# Editing a minibinder against a MerR-type HTH domain

The target is an HTH merR-type domain-containing protein from Nitrospiraceae.

Target sequence: MSDRLLMTNDAARLLERAGPTVRYYERIGRLPAQRTADGTRLFKEEDVMKLKKELDGSKGLEAVIGV

Starting binder: QKLKRLTLESVIEYIKKGPEYFKAFIGEEESPQAIIDMLVVAIDNNVPRKNLSKKDRKLLDRLDNYKPKQAVKILIKLFKKYGITEFEVLV

The structures and binding effects described here are plausible, but all are computed predictions and none has been measured.

## 1. Mutant D44E

Q: In helix 3 of the starting binder, our first template, D44 rests against target R17 and hydrogen-bonds to T21 and the backbone of A18. What does D to E at position 44 do?

A: It is predicted to improve binding, and the mutant becomes the template. E44 keeps the same partners, while binder D37 now also packs against target R23. The extra methylene may let the carboxylate reach its hydrogen bonds more comfortably.

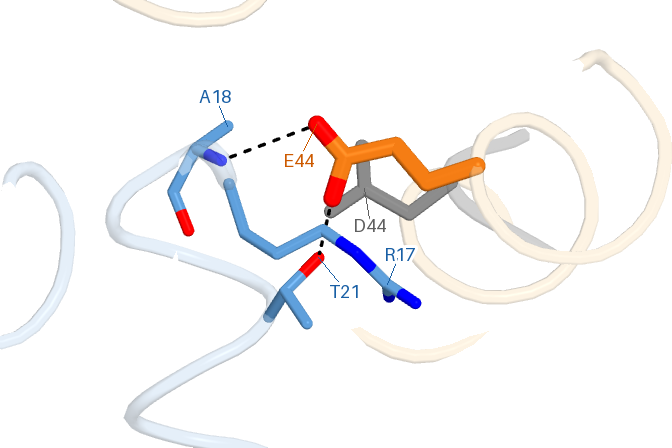
D44E, with the old side chain in gray, the new one in orange, and target R17, A18 and T21 in blue. The close-ups each come from a single predicted structure, whose polar contacts are dashed; the text goes by what most predictions agree on, which may be fewer bonds.

## 2. Mutant R49Y

Q: Binder R49, in a loop, lies against target E16. How does R to Y at position 49 fare?

A: The mutant is predicted to bind worse. Tyrosine covers target E16, R17 and A18, and binder L60 settles on A18, but binder L90 loses target I28. A bulky ring on this charged loop may shift the binder at the expense of contacts elsewhere.

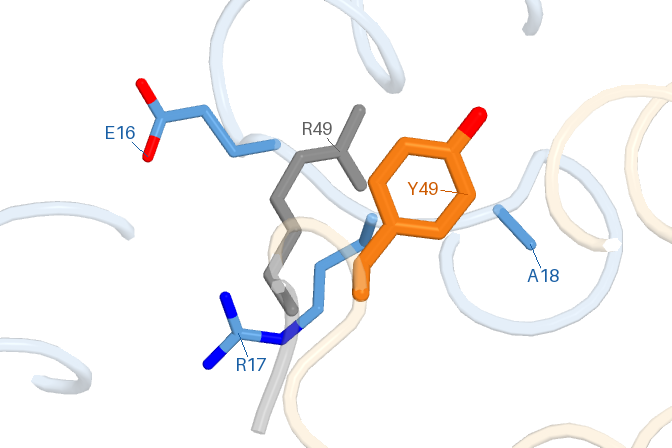
R49Y near target E16, R17 and A18, with the old binder superposed on the new pose.

## 3. Mutant R49M

Q: What if the arginine beside target E16 gives way to a flexible, uncharged chain, with R to M at position 49?

A: We expect a weaker binder, and no reliable bound arrangement emerges. Methionine's greasy chain may be a poor match for such polar surroundings.

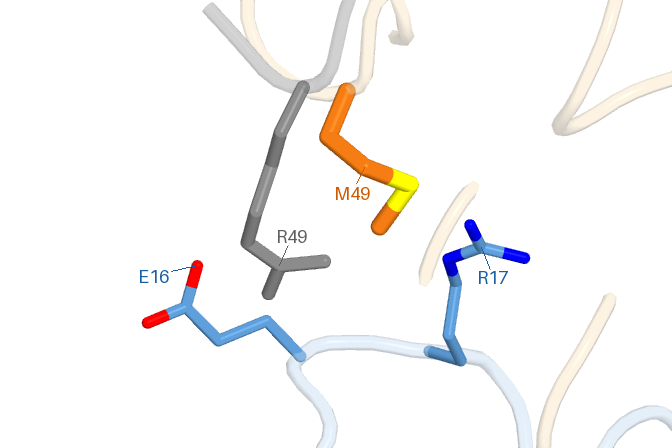
R49M with target E16 and R17.

## 4. Mutant A34Y

Q: Binder A34, in helix 3, hydrogen-bonds through its backbone to target R27. What comes of A to Y at position 34?

A: Predicted binding is about the same, so the template keeps alanine. The ring lies on target Y24 and R27, and binder N45 picks up target V64. The new packing may only offset the backbone hydrogen bond, which is no longer seen.

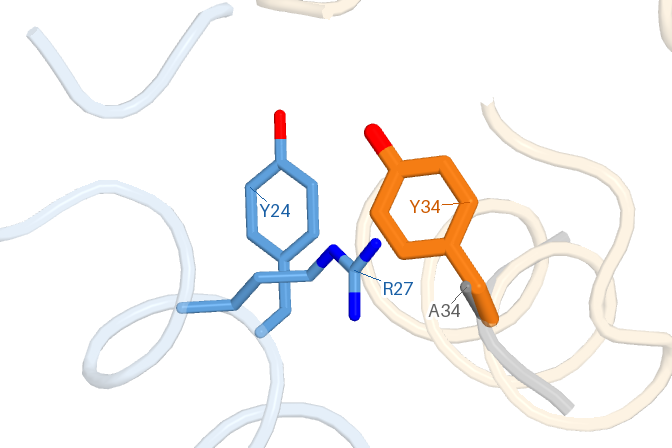
A34Y with target Y24 and R27.

## 5. Mutant N45Y

Q: Binder N45, also in helix 3, hydrogen-bonds to target R17. What is the effect of N to Y at position 45?

A: This edit is predicted to impair binding. Tyrosine gives up R17 and meets L61, V64 and I65 near the target's C-terminus. Lodging a large side chain against that stretch may disturb the fit of helix 3.

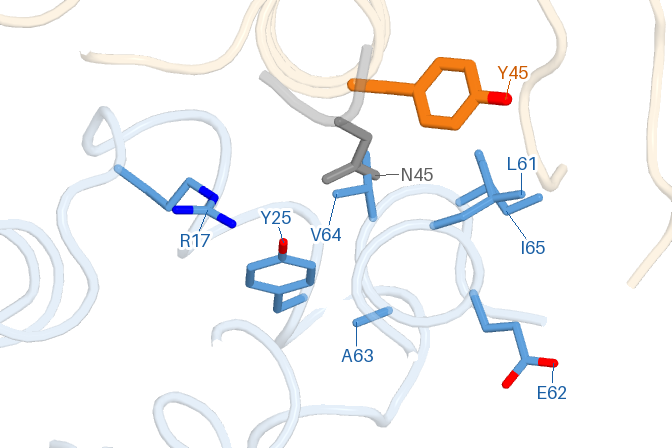
N45Y with target R17, Y25 and L61 through I65.

## 6. Mutant Q1R

Q: The binder's first residue hydrogen-bonds to the backbone of target I28. Does Q to R at position 1 matter?

A: Binding is predicted to change little, and Q1 stays. Arginine keeps the hydrogen bond and adds packing against I28, but a probably mobile chain end may gain little from that.

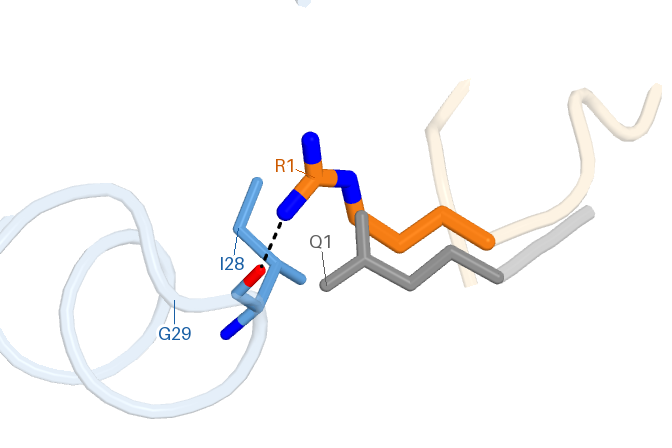
Q1R with target I28 and G29.

## 7. Mutant M38Q

Q: Binder M38, in helix 3, sits against target Y24. What happens with M to Q at position 38?

A: The mutant is expected to be a much weaker binder, and its placement on the target becomes uncertain. Glutamine is similar in size but polar, which suggests that the Y24 ring needs a hydrophobic partner here.

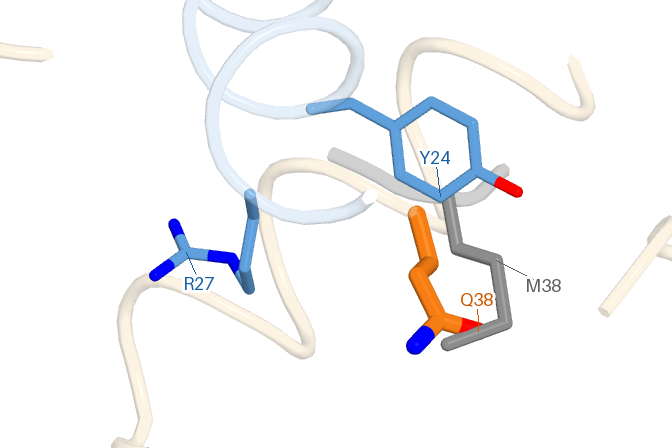
M38Q with target Y24 and R27.

## 8. Mutant R49F

Q: Back at the binder's contact with target E16, how does R to F at position 49 compare?

A: It is predicted to bind worse. Like tyrosine, phenylalanine spreads over target E16, R17 and A18. Binder L60 gains A18, and binder D61 hydrogen-bonds to the backbone of target G19. The added contacts do not explain the result, though a nonpolar ring may simply sit badly among charges.

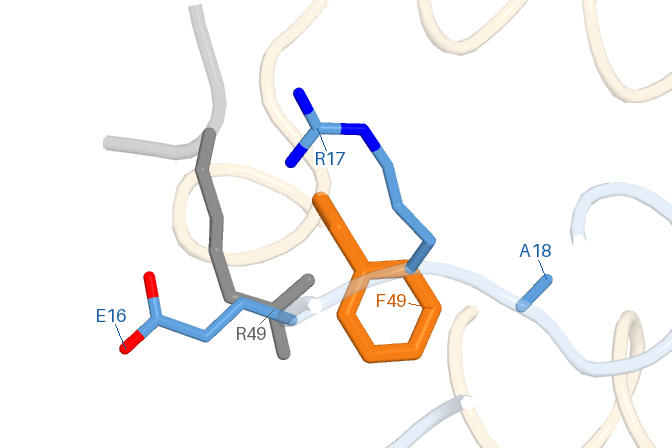
R49F with target E16, R17 and A18.

## 9. Mutant L60S

Q: Binder L60, in helix 4, only grazes target A18 and P20. What does L to S at position 60 do?

A: It is predicted to impair binding severely, leaving no dependable model of the complex. Such light contact hardly accounts for that. Leucine may instead support the binder's own packing just behind the interface.

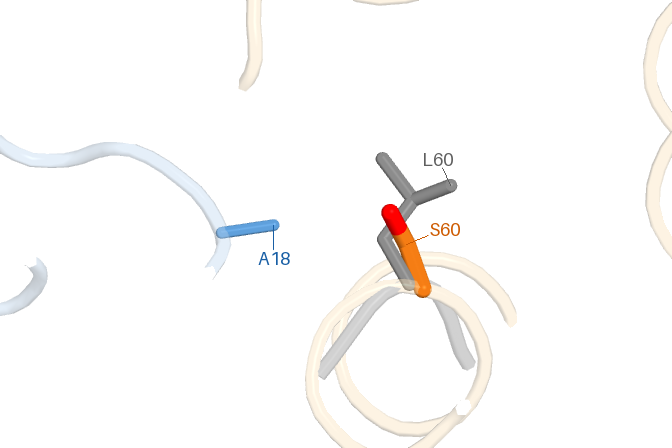
L60S with target A18.

## 10. Mutant R49G

Q: Suppose the binder side chain touching target E16 is removed altogether, with R to G at position 49. What follows?

A: Predicted binding holds roughly steady, and the template retains arginine. Glycine makes no lasting contact with the target, so the E16 contact appears dispensable. The earlier losses here probably came from adding hydrophobic bulk more than from removing arginine.

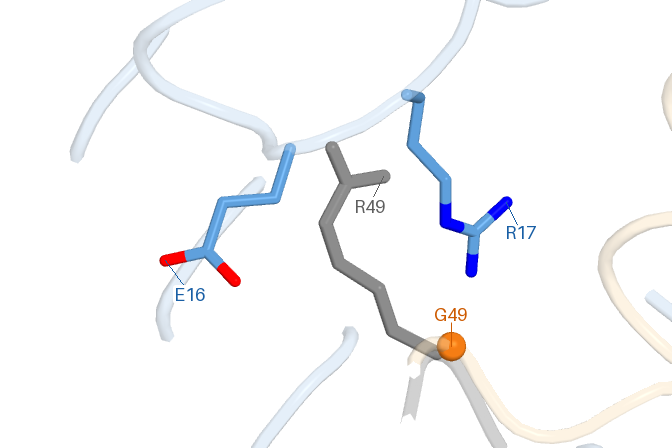
R49G with target E16 and R17.

## 11. Mutant L60M

Q: Binder L60 brushes target A18 and P20. What about another hydrophobic residue, with L to M at position 60?

A: The mutant is expected to be a weaker binder, though the drop is smaller than with serine. Its bound position is again uncertain. Hydrophobicity seems to supply part of what is needed, and leucine's branched shape may supply the rest.

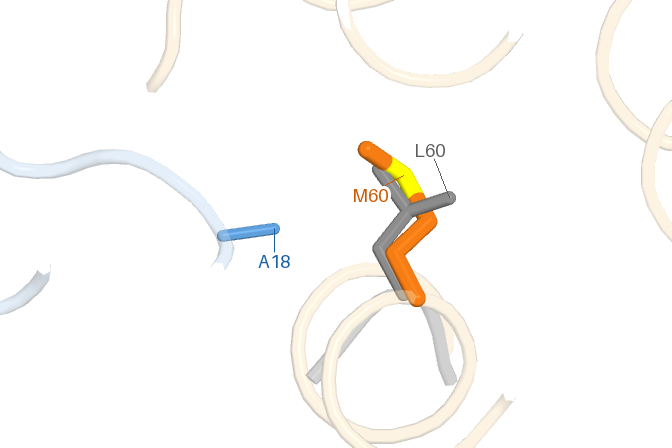
L60M with target A18.

## 12. Mutant N45L

Q: Leucine is near in size to binder N45, but its side chain cannot hydrogen-bond to target R17. How does N to L at position 45 fare?

A: It is predicted to bind worse. Leucine turns to target A63 and V64, while binder L90 gains target I65. As with tyrosine, a sizeable hydrophobic group engages the C-terminal stretch, perhaps holding it in a less favorable arrangement.

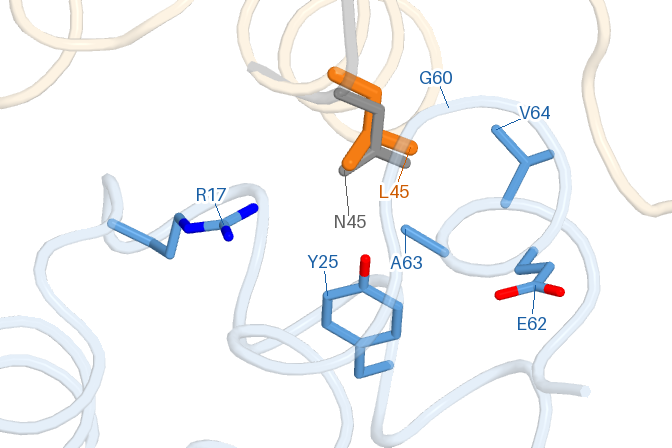
N45L with target R17, Y25, G60, E62, A63 and V64.

## 13. Mutant E44R

Q: Binder E44 packs against target R17 and hydrogen-bonds to T21 and the A18 backbone. What is the effect of E to R at position 44?

A: The mutant is predicted to bind far worse, with no trustworthy docking arrangement. Arginine probably cannot replace the carboxylate as a hydrogen-bond acceptor, and it would bring positive charge next to R17.

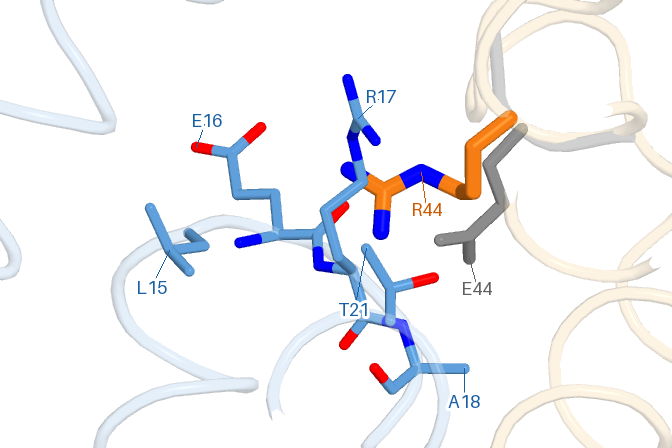
E44R superposed on the template's pose, with target L15, E16, R17, A18 and T21.

## 14. Mutant L90F

Q: Binder L90, in strand 2, packs against target I28 and hydrogen-bonds through its backbone to Y24. What comes of L to F at position 90?

A: We expect a stronger binder, and this mutant becomes the template. F90 keeps both interactions. With the partners unchanged, the reason is unclear, but a broader ring may cover the hydrophobic surface around I28 more fully.

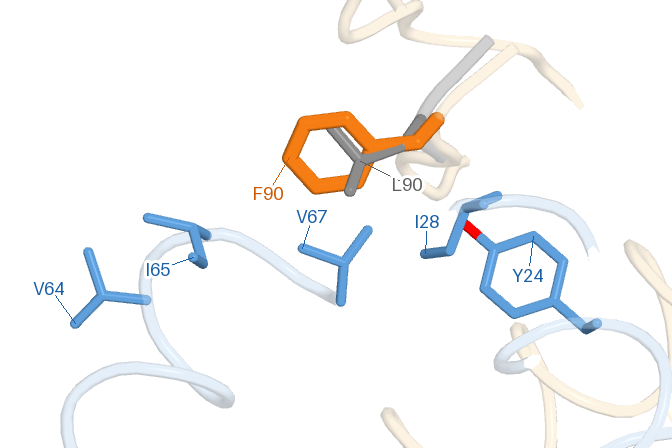
L90F with target Y24, I28, V64, I65 and V67.

## 15. Mutant V41A

Q: Binder V41, in helix 3, presses against target T21 and Y24. What happens with V to A at position 41?

A: The edit is predicted to improve binding greatly and joins the template. Alanine still touches both residues, and its backbone now hydrogen-bonds to T21. The smaller side chain likely lets helix 3 sit closer, and alanine also suits a helix better than valine. Binder N45 loses its hydrogen bond to target R17, so that bond seems inessential.

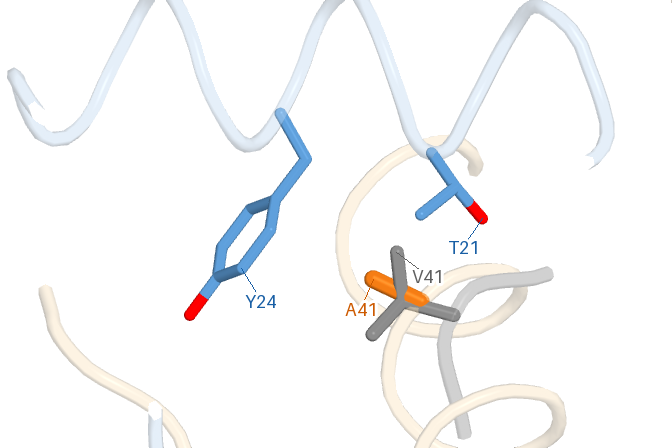
V41A with target T21 and Y24.

## 16. Mutant N45A

Q: In the current template, binder N45 has no consistent target partner. Does N to A at position 45 make a difference?

A: The mutant is predicted to bind about as well, and N45 stays. Alanine just brushes target V67. It probably has no bond left to lose and is too small to cause the trouble seen with tyrosine and leucine on the earlier template.

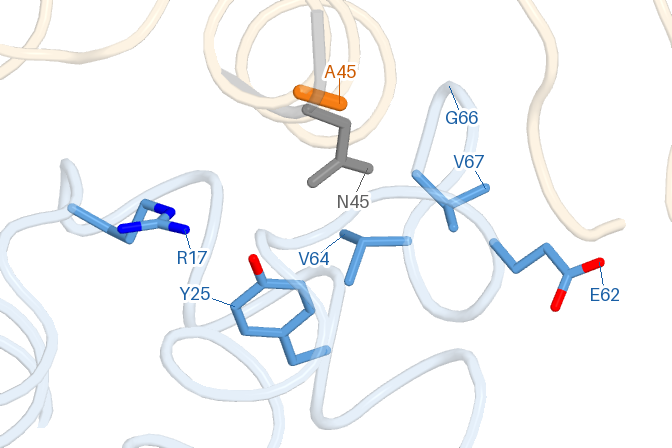
N45A with target R17, Y25, E62, V64, G66 and V67.

## 17. Mutant K2R

Q: Binder K2, in strand 1, makes no stable contact with the target. What does K to R at position 2 do?

A: Predicted binding is essentially unchanged, so lysine remains. Arginine finds no partner either, and keeping the same charge away from the interface probably alters little.

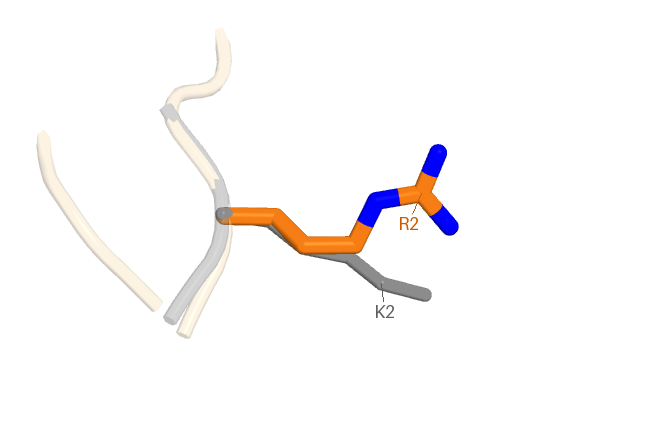
K2R, with no target residue near enough to draw.

## 18. Mutant L63M

Q: Binder L63, in helix 4, has no regular contact with the target. How does L to M at position 63 fare?

A: Binding is expected to stay much the same, and the edit is not kept. Methionine reaches the edge of target P20, apparently too lightly to matter.

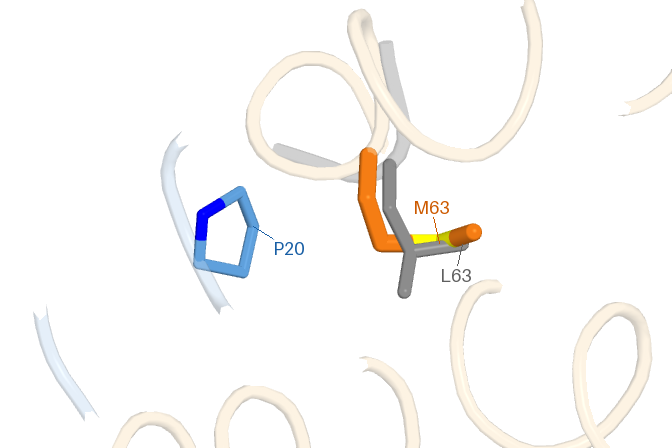
L63M with target P20.

## 19. Mutant V72A

Q: Binder V72 lies in helix 5, clear of the target. What is the effect of V to A at position 72?

A: No appreciable change in binding is predicted, and valine stays. Alanine is also out of contact, and the fold seems to tolerate the smaller residue.

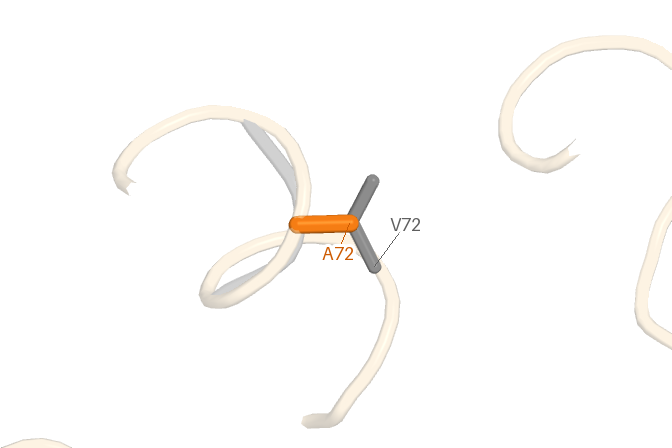
V72A, with no target residue within drawing range.

## What this target wants

The best design is the template from mutant 15, which carries D to E at position 44, L to F at position 90 and V to A at position 41. It is predicted to bind far better than the starting binder, with a confidently modelled interface.

Final binder: QKLKRLTLESVIEYIKKGPEYFKAFIGEEESPQAIIDMLVAAIENNVPRKNLSKKDRKLLDRLDNYKPKQAVKILIKLFKKYGITEFEVFV

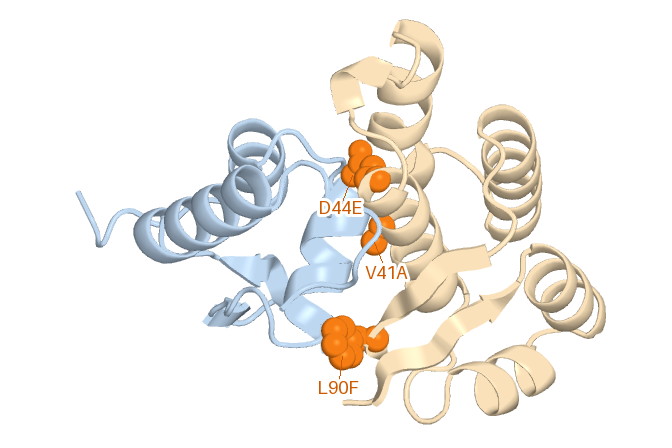
The final complex, with the target in pale blue, the binder in pale orange and the side chains that differ from the start as orange spheres.

The predictions favor a binder whose helix 3 fits closely against the target helix bearing P20, T21 and Y24. That calls for a small residue at binder position 41, facing T21 and Y24, and a hydrophobic one at 38, against Y24. Position 44 does best with an acid, glutamate over aspartate, to hydrogen-bond with T21 and the A18 backbone beside R17.

Around this core, binder D37 and D64 form salt bridges with target R23, and binder V40 packs on P20, though none of the three was edited. At binder position 90, phenylalanine is favored over leucine, and in the final model it covers target I28, I65 and G66. Leucine is the best residue tried at binder position 60, despite its light contact.

The predictions argue against arginine at binder position 44, a polar replacement for M38, and large hydrophobic side chains at 45 or 49. Touching more of the target is not enough: rings at 45 and 49 reach more residues yet are predicted to weaken binding, while the largest predicted gain comes from making a side chain smaller.